# Side-chain preferences of a minibinder against a GyrI-like protein

A tryptophan on one of the target's helices stood out in the binding site, offering a broad aromatic face beside an arginine, a lysine and a glutamate. The target was a GyrI-like small molecule binding domain-containing protein from Bacillota, or possibly one domain of it, and the binder was an 85-residue helical minibinder. All structures and changes in binding described here were predicted by computation, and none was observed experimentally.

Target sequence: MYFRYHVNYDSPKTGQPVGLFVAVWHLVGKCLTEEETQEYWKNRKYFEEALPIPPFYSDGNTIGAVTWFKNNDKTSKLVNKLEFYFRMLKKYNVSVEVTETDSPGKIIYEDDYQVGVVASDIEK

Starting binder: SSRREKERRVLEMLKSDNLSPSDFAEIAYLIVTNGLDSSLFKKLLRKLRKQFGGSGGKKANQIMGRFFGDDDVFLVFIRALRKSQ

In silico complex, binder last:
Amino acid sequence: MYFRYHVNYDSPKTGQPVGLFVAVWHLVGKCLTEEETQEYWKNRKYFEEALPIPPFYSDGNTIGAVTWFKNNDKTSKLVNKLEFYFRMLKKYNVSVEVTETDSPGKIIYEDDYQVGVVASDIEK
Amino acid sequence: SSRREKERRVLEMLKSDNLSPSDFAEIAYLIVTNGLDSSLFKKLLRKLRKQFGGSGGKKANQIMGRFFGDDDVFLVFIRALRKSQ
Repeated sequence: MYFRYHVNYDSPKTGQPVGLFVAVWHLVGKCLTEEETQEYWKNRKYFEEALPIPPFYSDGNTIGAVTWFKNNDKTSKLVNKLEFYFRMLKKYNVSVEVTETDSPGKIIYEDDYQVGVVASDIEK
Repeated sequence: SSRREKERRVLEMLKSDNLSPSDFAEIAYLIVTNGLDSSLFKKLLRKLRKQFGGSGGKKANQIMGRFFGDDDVFLVFIRALRKSQ
């Protein structure tokens, strides 16, 4: 079982709904106060250390992959740390959704926390 | 806060001997969005090369892509870090 937090508008790069991290980044410099922006950078630094960053980002994610959380104890602890992101999206009236599935797409990257997937065009 | 306050903050952050990739991204954000002096950009590039060497650009790109998505401004800035040699 995999899950993904996302908003209701798409990334032109991936063709998928924008994820939680990028959605809050879209608020920086537009809506966030200076204090909220400082808190943004602190939270980003935390996740940089706590959540592995898939290598497909090193070339700008040209394959258009998105990540999905695995449903396990390690990710349960990380989800509790996402409070800032949910709070900013709620305050600034950006709807957040969660999608759960056993079949998120073609898995091209995996670690203990997440899978990176591209669209699975073919199989039933 | 003023441009001078943002410049002062950038210079203070650049004093650290052990900046994280997120710290470099924050400094780049402050320089770009506030139109700060290009000498700060040169200091940032020198610091990045000192801390990460030749592979620092790829590490920075990984972090930028995860959190900034399609925002090309920072990706262009970070890629320039490896070319400024």

Each step mutated the running best, initially the starting binder, and was compared with it. Mutations always refer to the binder, and target residues are identified as such.

## The contact faces of helices 2 and 4

Step 1 combined R66W and F68A in helix 4. Arg66 had lain against target Phe21, Leu51 and Tyr57 and hydrogen-bonded to Gln114 and the Pro52 backbone, while Phe68 had touched target Trp25, Trp41 and Arg44. Predicted binding was essentially unchanged, and the starting binder was retained. Trp66 spread over target Phe47, Glu48, Leu51, Ile53, Pro54 and Tyr57 without those hydrogen bonds, and Ala68 made little contact. Gains and losses may have cancelled.

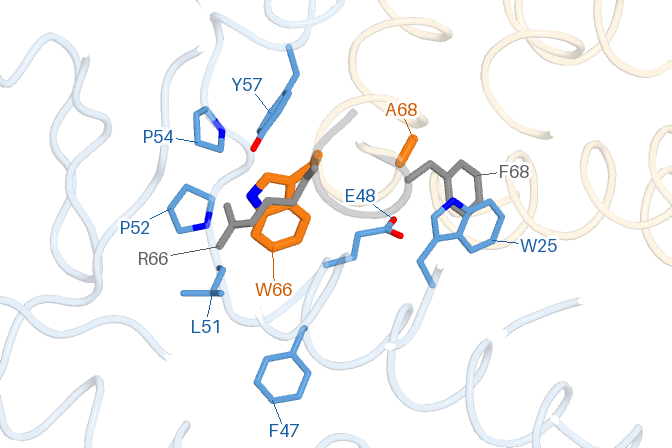
R66W and F68A near target Trp25, Leu51 and Tyr57, with old side chains gray, new ones orange and target residues blue. Only one of the repeated predictions is pictured each time, with dashes for its possible hydrogen bonds; the text counts only contacts that most of the models share.

Step 2 paired S1H with Y29L. The terminal Ser1 had hydrogen-bonded to target Glu34, and Tyr29 in helix 2 had rested on target Trp25, Val28 and Trp41. The calculation strongly disfavored the pair and gave no reliable placement for the binder. Losing a ring between two tryptophans was a plausible cause, although S1H could have contributed.

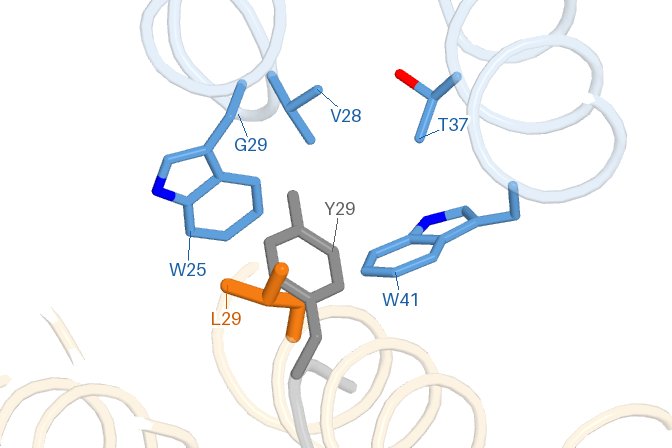
Y29L beside target Trp25, Val28 and Trp41.

Step 3 introduced I63Q and F68G. Ile63 in helix 4 had touched target Glu48 and made a backbone hydrogen bond to Arg44, while Phe68 had sat among target Trp25, Trp41 and Arg44. Predicted binding improved, and this became the running best. Gln63 stayed against target Glu48, and Gly68 only grazed the surface. Binder Glu26 gained a salt bridge to target Lys45, and binder Gln62 a hydrogen bond to the target Ile53 backbone. Glutamine may have suited its charged surroundings, or removing the ring may have let the binder resettle.

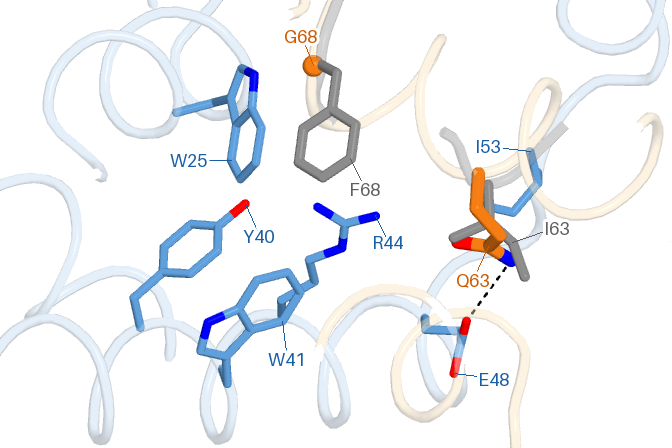
F68G and I63Q near target Trp25, Trp41, Arg44 and Glu48.

## Around target Trp41 and Arg44

In step 4, S22R accompanied F74Y. Ser22 in helix 2 had hydrogen-bonded to target Arg44 and Glu48 and touched Lys45, while Phe74 in helix 5 had met target Trp25. The modelled interface deteriorated sharply, leaving the binder's position uncertain. A long cation may have fitted poorly beside the target's arginine and lysine, though the two mutations were not separated.

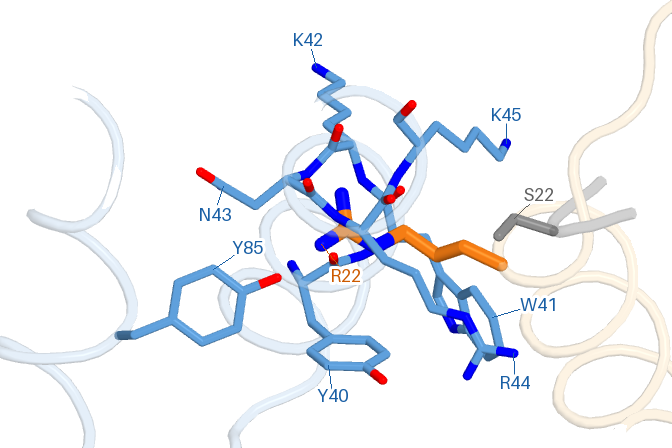
S22R, laid onto the earlier design's pose, near target Trp41, Arg44 and Lys45.

Step 5 enlarged two small residues through A25L and G68A. Ala25 in helix 2 had contacted target Trp41, and Gly68 had brushed target Val22 and Trp25. The pair was expected to hurt binding. Both positions kept their partners, but binder Arg66 lost its bond to target Gln114, and binder Gln63 and Phe67 left target Glu48. Extra bulk against the tryptophan may have shifted the binder.

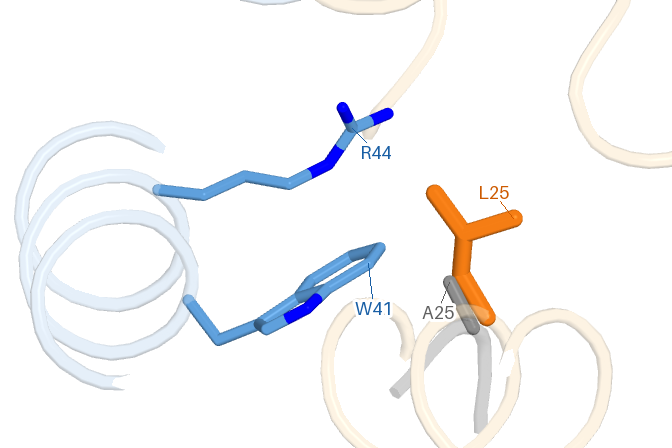
A25L beside target Trp41 and Arg44.

Step 6 replaced two aromatic residues with Y29V and F67I. Tyr29 had contacted target Val28, Thr37 and Trp41, and Phe67 in helix 4 had lain among target Phe21, Arg44, Phe47 and Glu48. Predicted binding was greatly reduced, and no dependable complex emerged. Shorter, β-branched side chains probably covered these surfaces poorly and may also have weakened the helices.

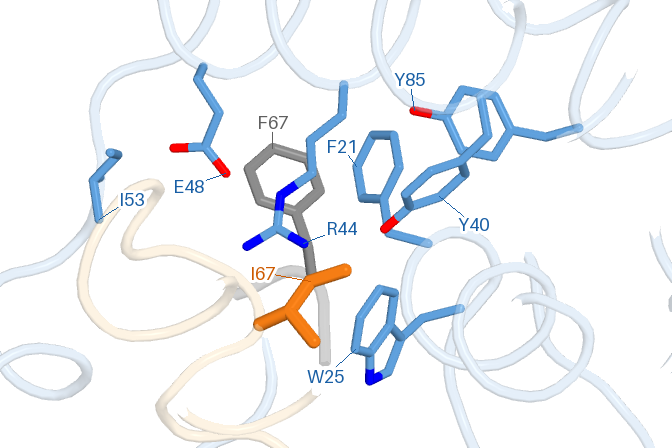
F67I near target Phe21, Arg44 and Glu48.

## Helix 4 and the surface around target Phe21

Step 7 joined R66Y with G68A. Arg66 had touched target Phe21, Leu51, Ile53 and Tyr57 and hydrogen-bonded to Gln114, while Gly68 had been at the fringe of target Val22 and Trp25. The calculation strongly favored this variant, which became the running best. Tyr66 kept all of the arginine's partners and added target Pro54. Ala68 settled on target Trp25, and binder Gln63 bonded to target Arg44. Tyrosine plausibly suited a nonpolar patch with a polar edge, offering both a ring and a hydroxyl, although the alanine may have shared the credit.

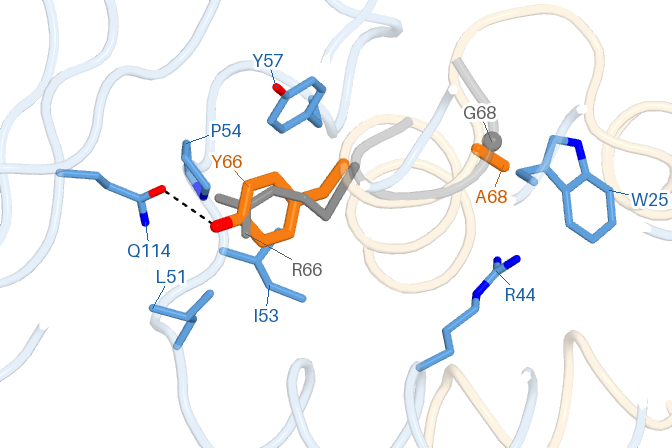
R66Y and G68A near target Trp25, Leu51, Pro54, Tyr57 and Gln114.

Step 8 tested Q62N with F67M. Gln62 in helix 4 had bonded to the target Ile53 backbone and touched Pro55, Tyr57 and Ser58, while Phe67 had occupied its site by target Phe21 and Phe47. The modelled interface deteriorated substantially. Asn62 kept the packing and found other backbone partners, whereas Met67 lost target Glu48. A flexible chain may have filled the site less well than a ring.

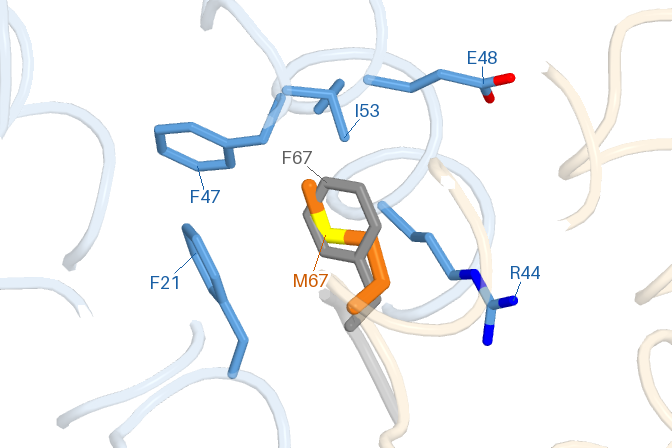
F67M near target Phe21, Arg44, Phe47 and Glu48.

Step 9 made K59A and M64Q, also in helix 4. Lys59 had no persistent contact with the target, and Met64 had only brushed target Arg44. The pair was strongly disfavored by the calculation, which could not place the binder with confidence. The contacts did not explain this, and an effect on the binder's own fold was possible.

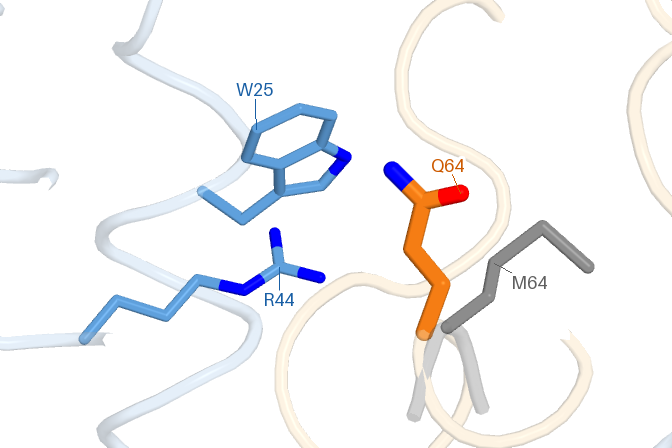
M64Q near target Trp25 and Arg44.

Step 10 combined F67M with A68G. Phe67 had contacted target Phe21, Arg44, Phe47 and Glu48, and Ala68 had rested on target Trp25. A large reduction in binding was predicted. Met67 again lacked the target Glu48 contact, and Gly68 exchanged packing for a backbone hydrogen bond to target Trp25. The loss of the ring, shared with step 8, was a likely contributor.

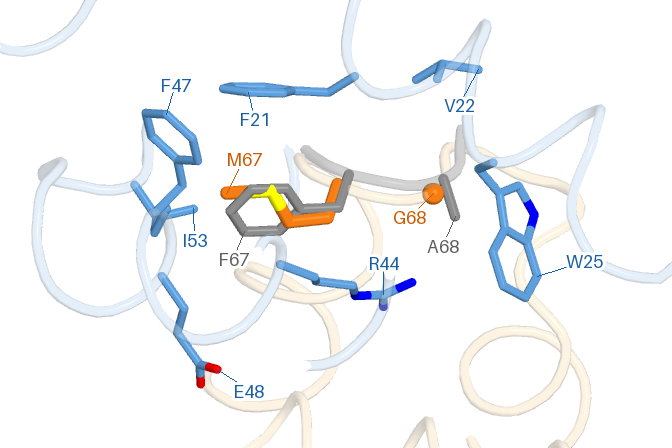
F67M and A68G near target Phe21, Trp25, Arg44 and Phe47.

In step 11, Q62L altered the residue bonded to the target Ile53 backbone, and F67P the ring beside target Phe21 and Phe47. These mutations were expected to hurt considerably. Leu62 lost that bond and its contact with target Tyr57, while Pro67 reached only target Phe21 and Arg44. Proline may also have distorted helix 4.

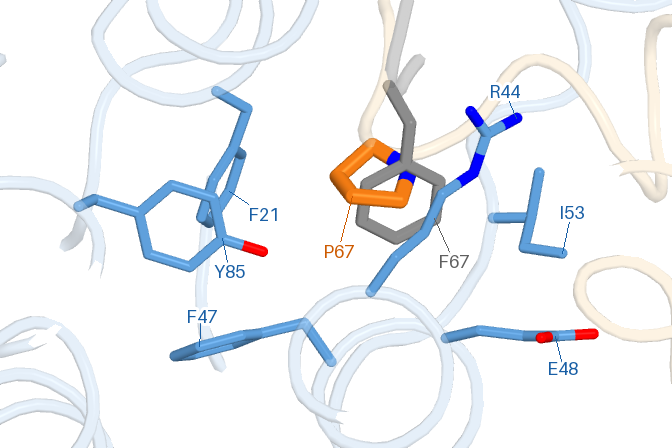
F67P near target Phe21, Arg44 and Phe47.

Step 12 paired D23N with F67D. Asp23 in helix 2 had formed a salt bridge with target Lys45, and Phe67 had sat between the target's phenylalanines and Glu48. Predicted binding fell steeply, with no trustworthy arrangement of the chains. The pair removed a charge attraction and put a carboxylate where it would face aromatic rings and a like charge, and either could have been costly.

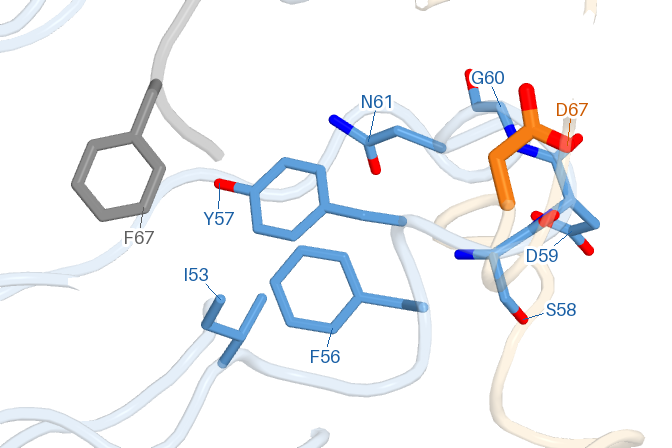
F67D, laid onto the earlier design's pose, with target Ile53, Phe56, Tyr57 and Ser58.

## Helix 2 and the region from helix 4 to helix 5

Step 13 introduced A25I and G69W. Ala25 had faced target Trp41, and Gly69, in the loop after helix 4, had grazed target Val22. The modelled interface became much poorer. Ile25 stayed on target Trp41 and Trp69 reached target Lys13, but binder Asp70 lost that lysine and binder Asp72 lost a salt bridge to target Arg44. Added bulk probably crowded one or both sites.

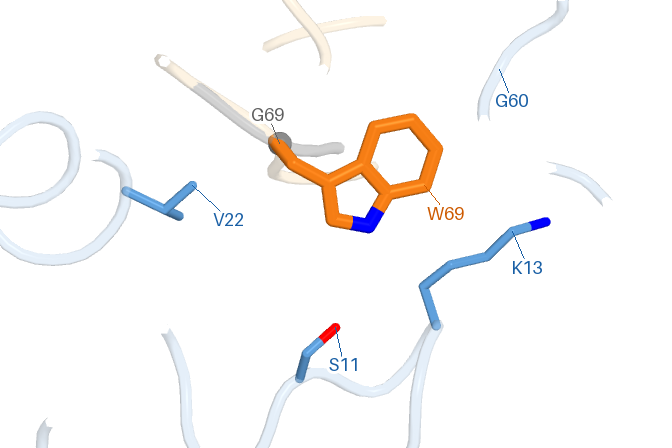
G69W near target Lys13, Val22 and Gly60.

Step 14 made Y29H and D70N. Tyr29 had touched target Val28, Thr37 and Trp41, and the loop residue Asp70 had lain against target Lys13. Predicted binding was reduced. His29 contacted target Trp25 and Trp41 but not Val28 or Thr37, and Asn70 only skimmed the surface. A smaller ring and a lost charge beside the lysine were both plausible causes.

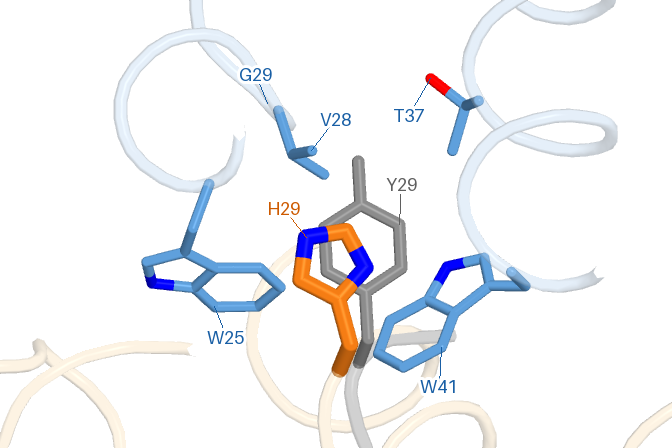
Y29H beside target Trp25, Val28, Thr37 and Trp41.

Step 15 placed two leucines through E26L and F67L. Glu26 in helix 2 had touched target Trp41, and Phe67 had met target Phe21, Arg44, Phe47 and Glu48. The calculation disfavored the variant by a wide margin. Both leucines kept the same partners, so their contacts did not account for the result. The flat shape of phenylalanine may have mattered beyond its hydrophobicity.

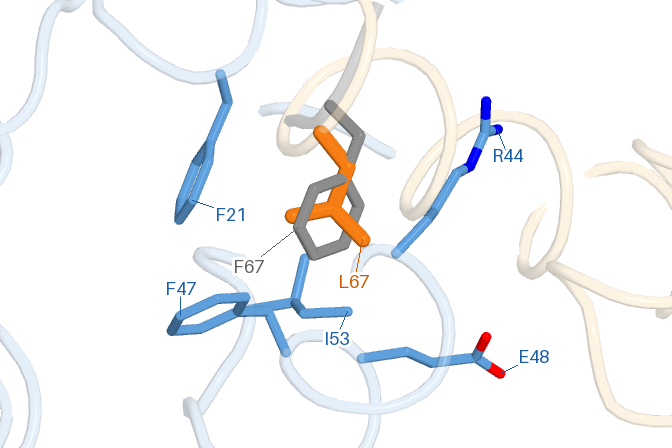
F67L near target Phe21, Arg44, Phe47 and Glu48.

Step 16 combined N61V with G69W. Binder Asn61 in helix 4 had touched target Ser58 and bonded to its backbone, while Gly69 had lightly met target Val22. The pair was expected to hurt binding severely. Val61 lost the hydrogen bond, and Trp69 lay against target Lys13, Gly60 and Asn61. Binder Asp70 and Asp72 lost the same contacts as in step 13, suggesting that tryptophan disturbed the loop.

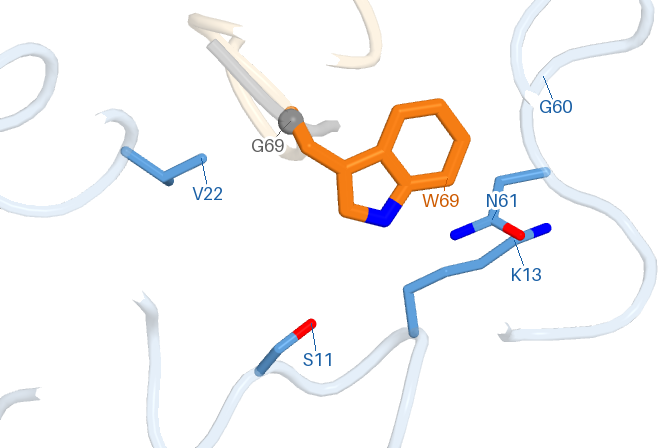
G69W near target Lys13, Val22, Gly60 and Asn61.

Step 17 coupled F67M with D72E. Phe67 had filled its site by target Phe21 and Phe47, and Asp72 in helix 5 had touched target Trp25 and paired with Arg44. Predicted binding was markedly reduced. Met67 once more missed target Glu48, and Glu72 held no lasting contact. Similar outcomes with different accompanying mutations pointed to the methionine, without isolating it.

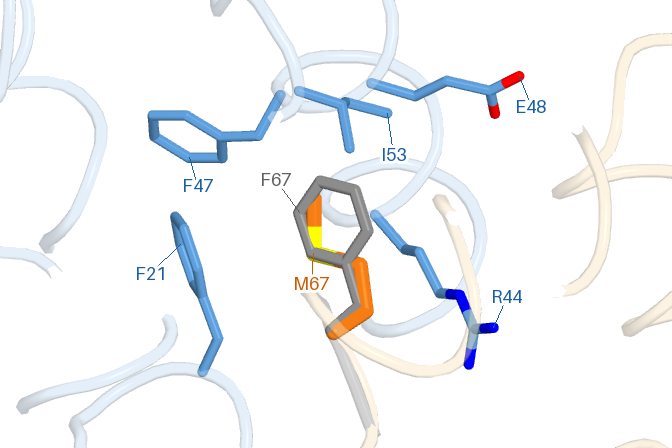
F67M beside target Phe21, Arg44, Phe47 and Ile53.

Step 18 introduced P21L and L44A. Pro21 in helix 2 had only brushed target Glu48, and Leu44 in helix 3 had made no regular target contact. The modelled interface improved, and the variant became the running best. Leu21 formed a backbone hydrogen bond to target Glu48, binder Ser22 gained bonds to target Glu48 and the Arg44 backbone, and Ala44 stayed out of the interface. Replacing proline frees a backbone NH, which could explain the gain, although an indirect effect of L44A was not excluded.

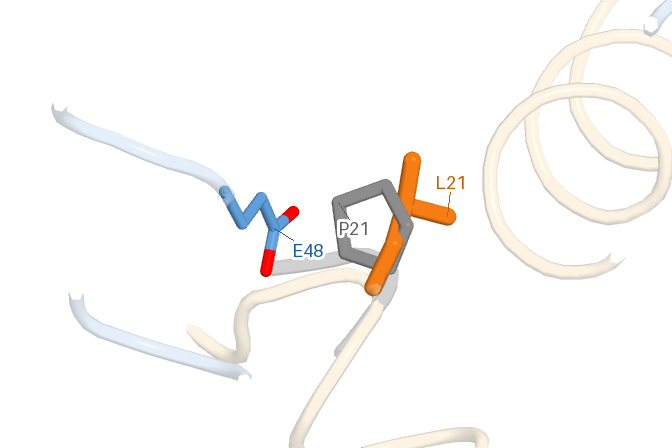
P21L beside target Glu48.

## The resulting complex

The design from step 18 was the best overall, carrying P21L, L44A, I63Q, R66Y and F68A. Its interface was modelled with confidence, and its predicted binding was greatly improved over the start.

Final binder: SSRREKERRVLEMLKSDNLSLSDFAEIAYLIVTNGLDSSLFKKALRKLRKQFGGSGGKKANQQMGYFAGDDDVFLVFIRALRKSQ

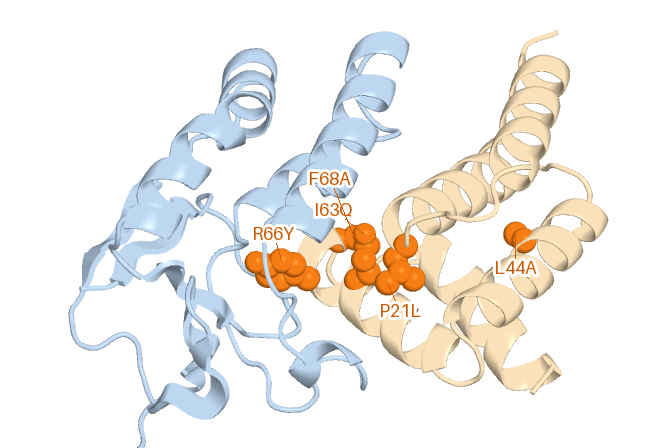
The final complex, with the target pale blue, the binder pale orange and side chains that differ from the start as orange spheres.

## What the target wants from a binder

The predictions favored two neighboring aromatic residues on binder helix 4: Tyr66, covering target Leu51, Ile53, Pro54 and Tyr57 while bonding to Gln114, and Phe67, lying among target Phe21, Arg44, Phe47 and Glu48. Every variant that replaced Phe67 was strongly disfavored. Nearby, the preferred binder residues were the amides Asn61, Gln62 and Gln63, hydrogen-bonding to the target, and a small Ala68 against target Trp25.

On helix 2, the calculation favored Tyr29 and a small Ala25 against target Trp41. The charged patch of target Arg44, Lys45 and Glu48 was best matched by a free backbone NH at binder position 21, a compact polar Ser22 and an acidic Asp23.

The predictions argued against nonaromatic residues at binder position 67, smaller side chains at 29, bulk at 25 or 69, and arginine at 22. Because mutations always came in pairs, each of these preferences remained an inference.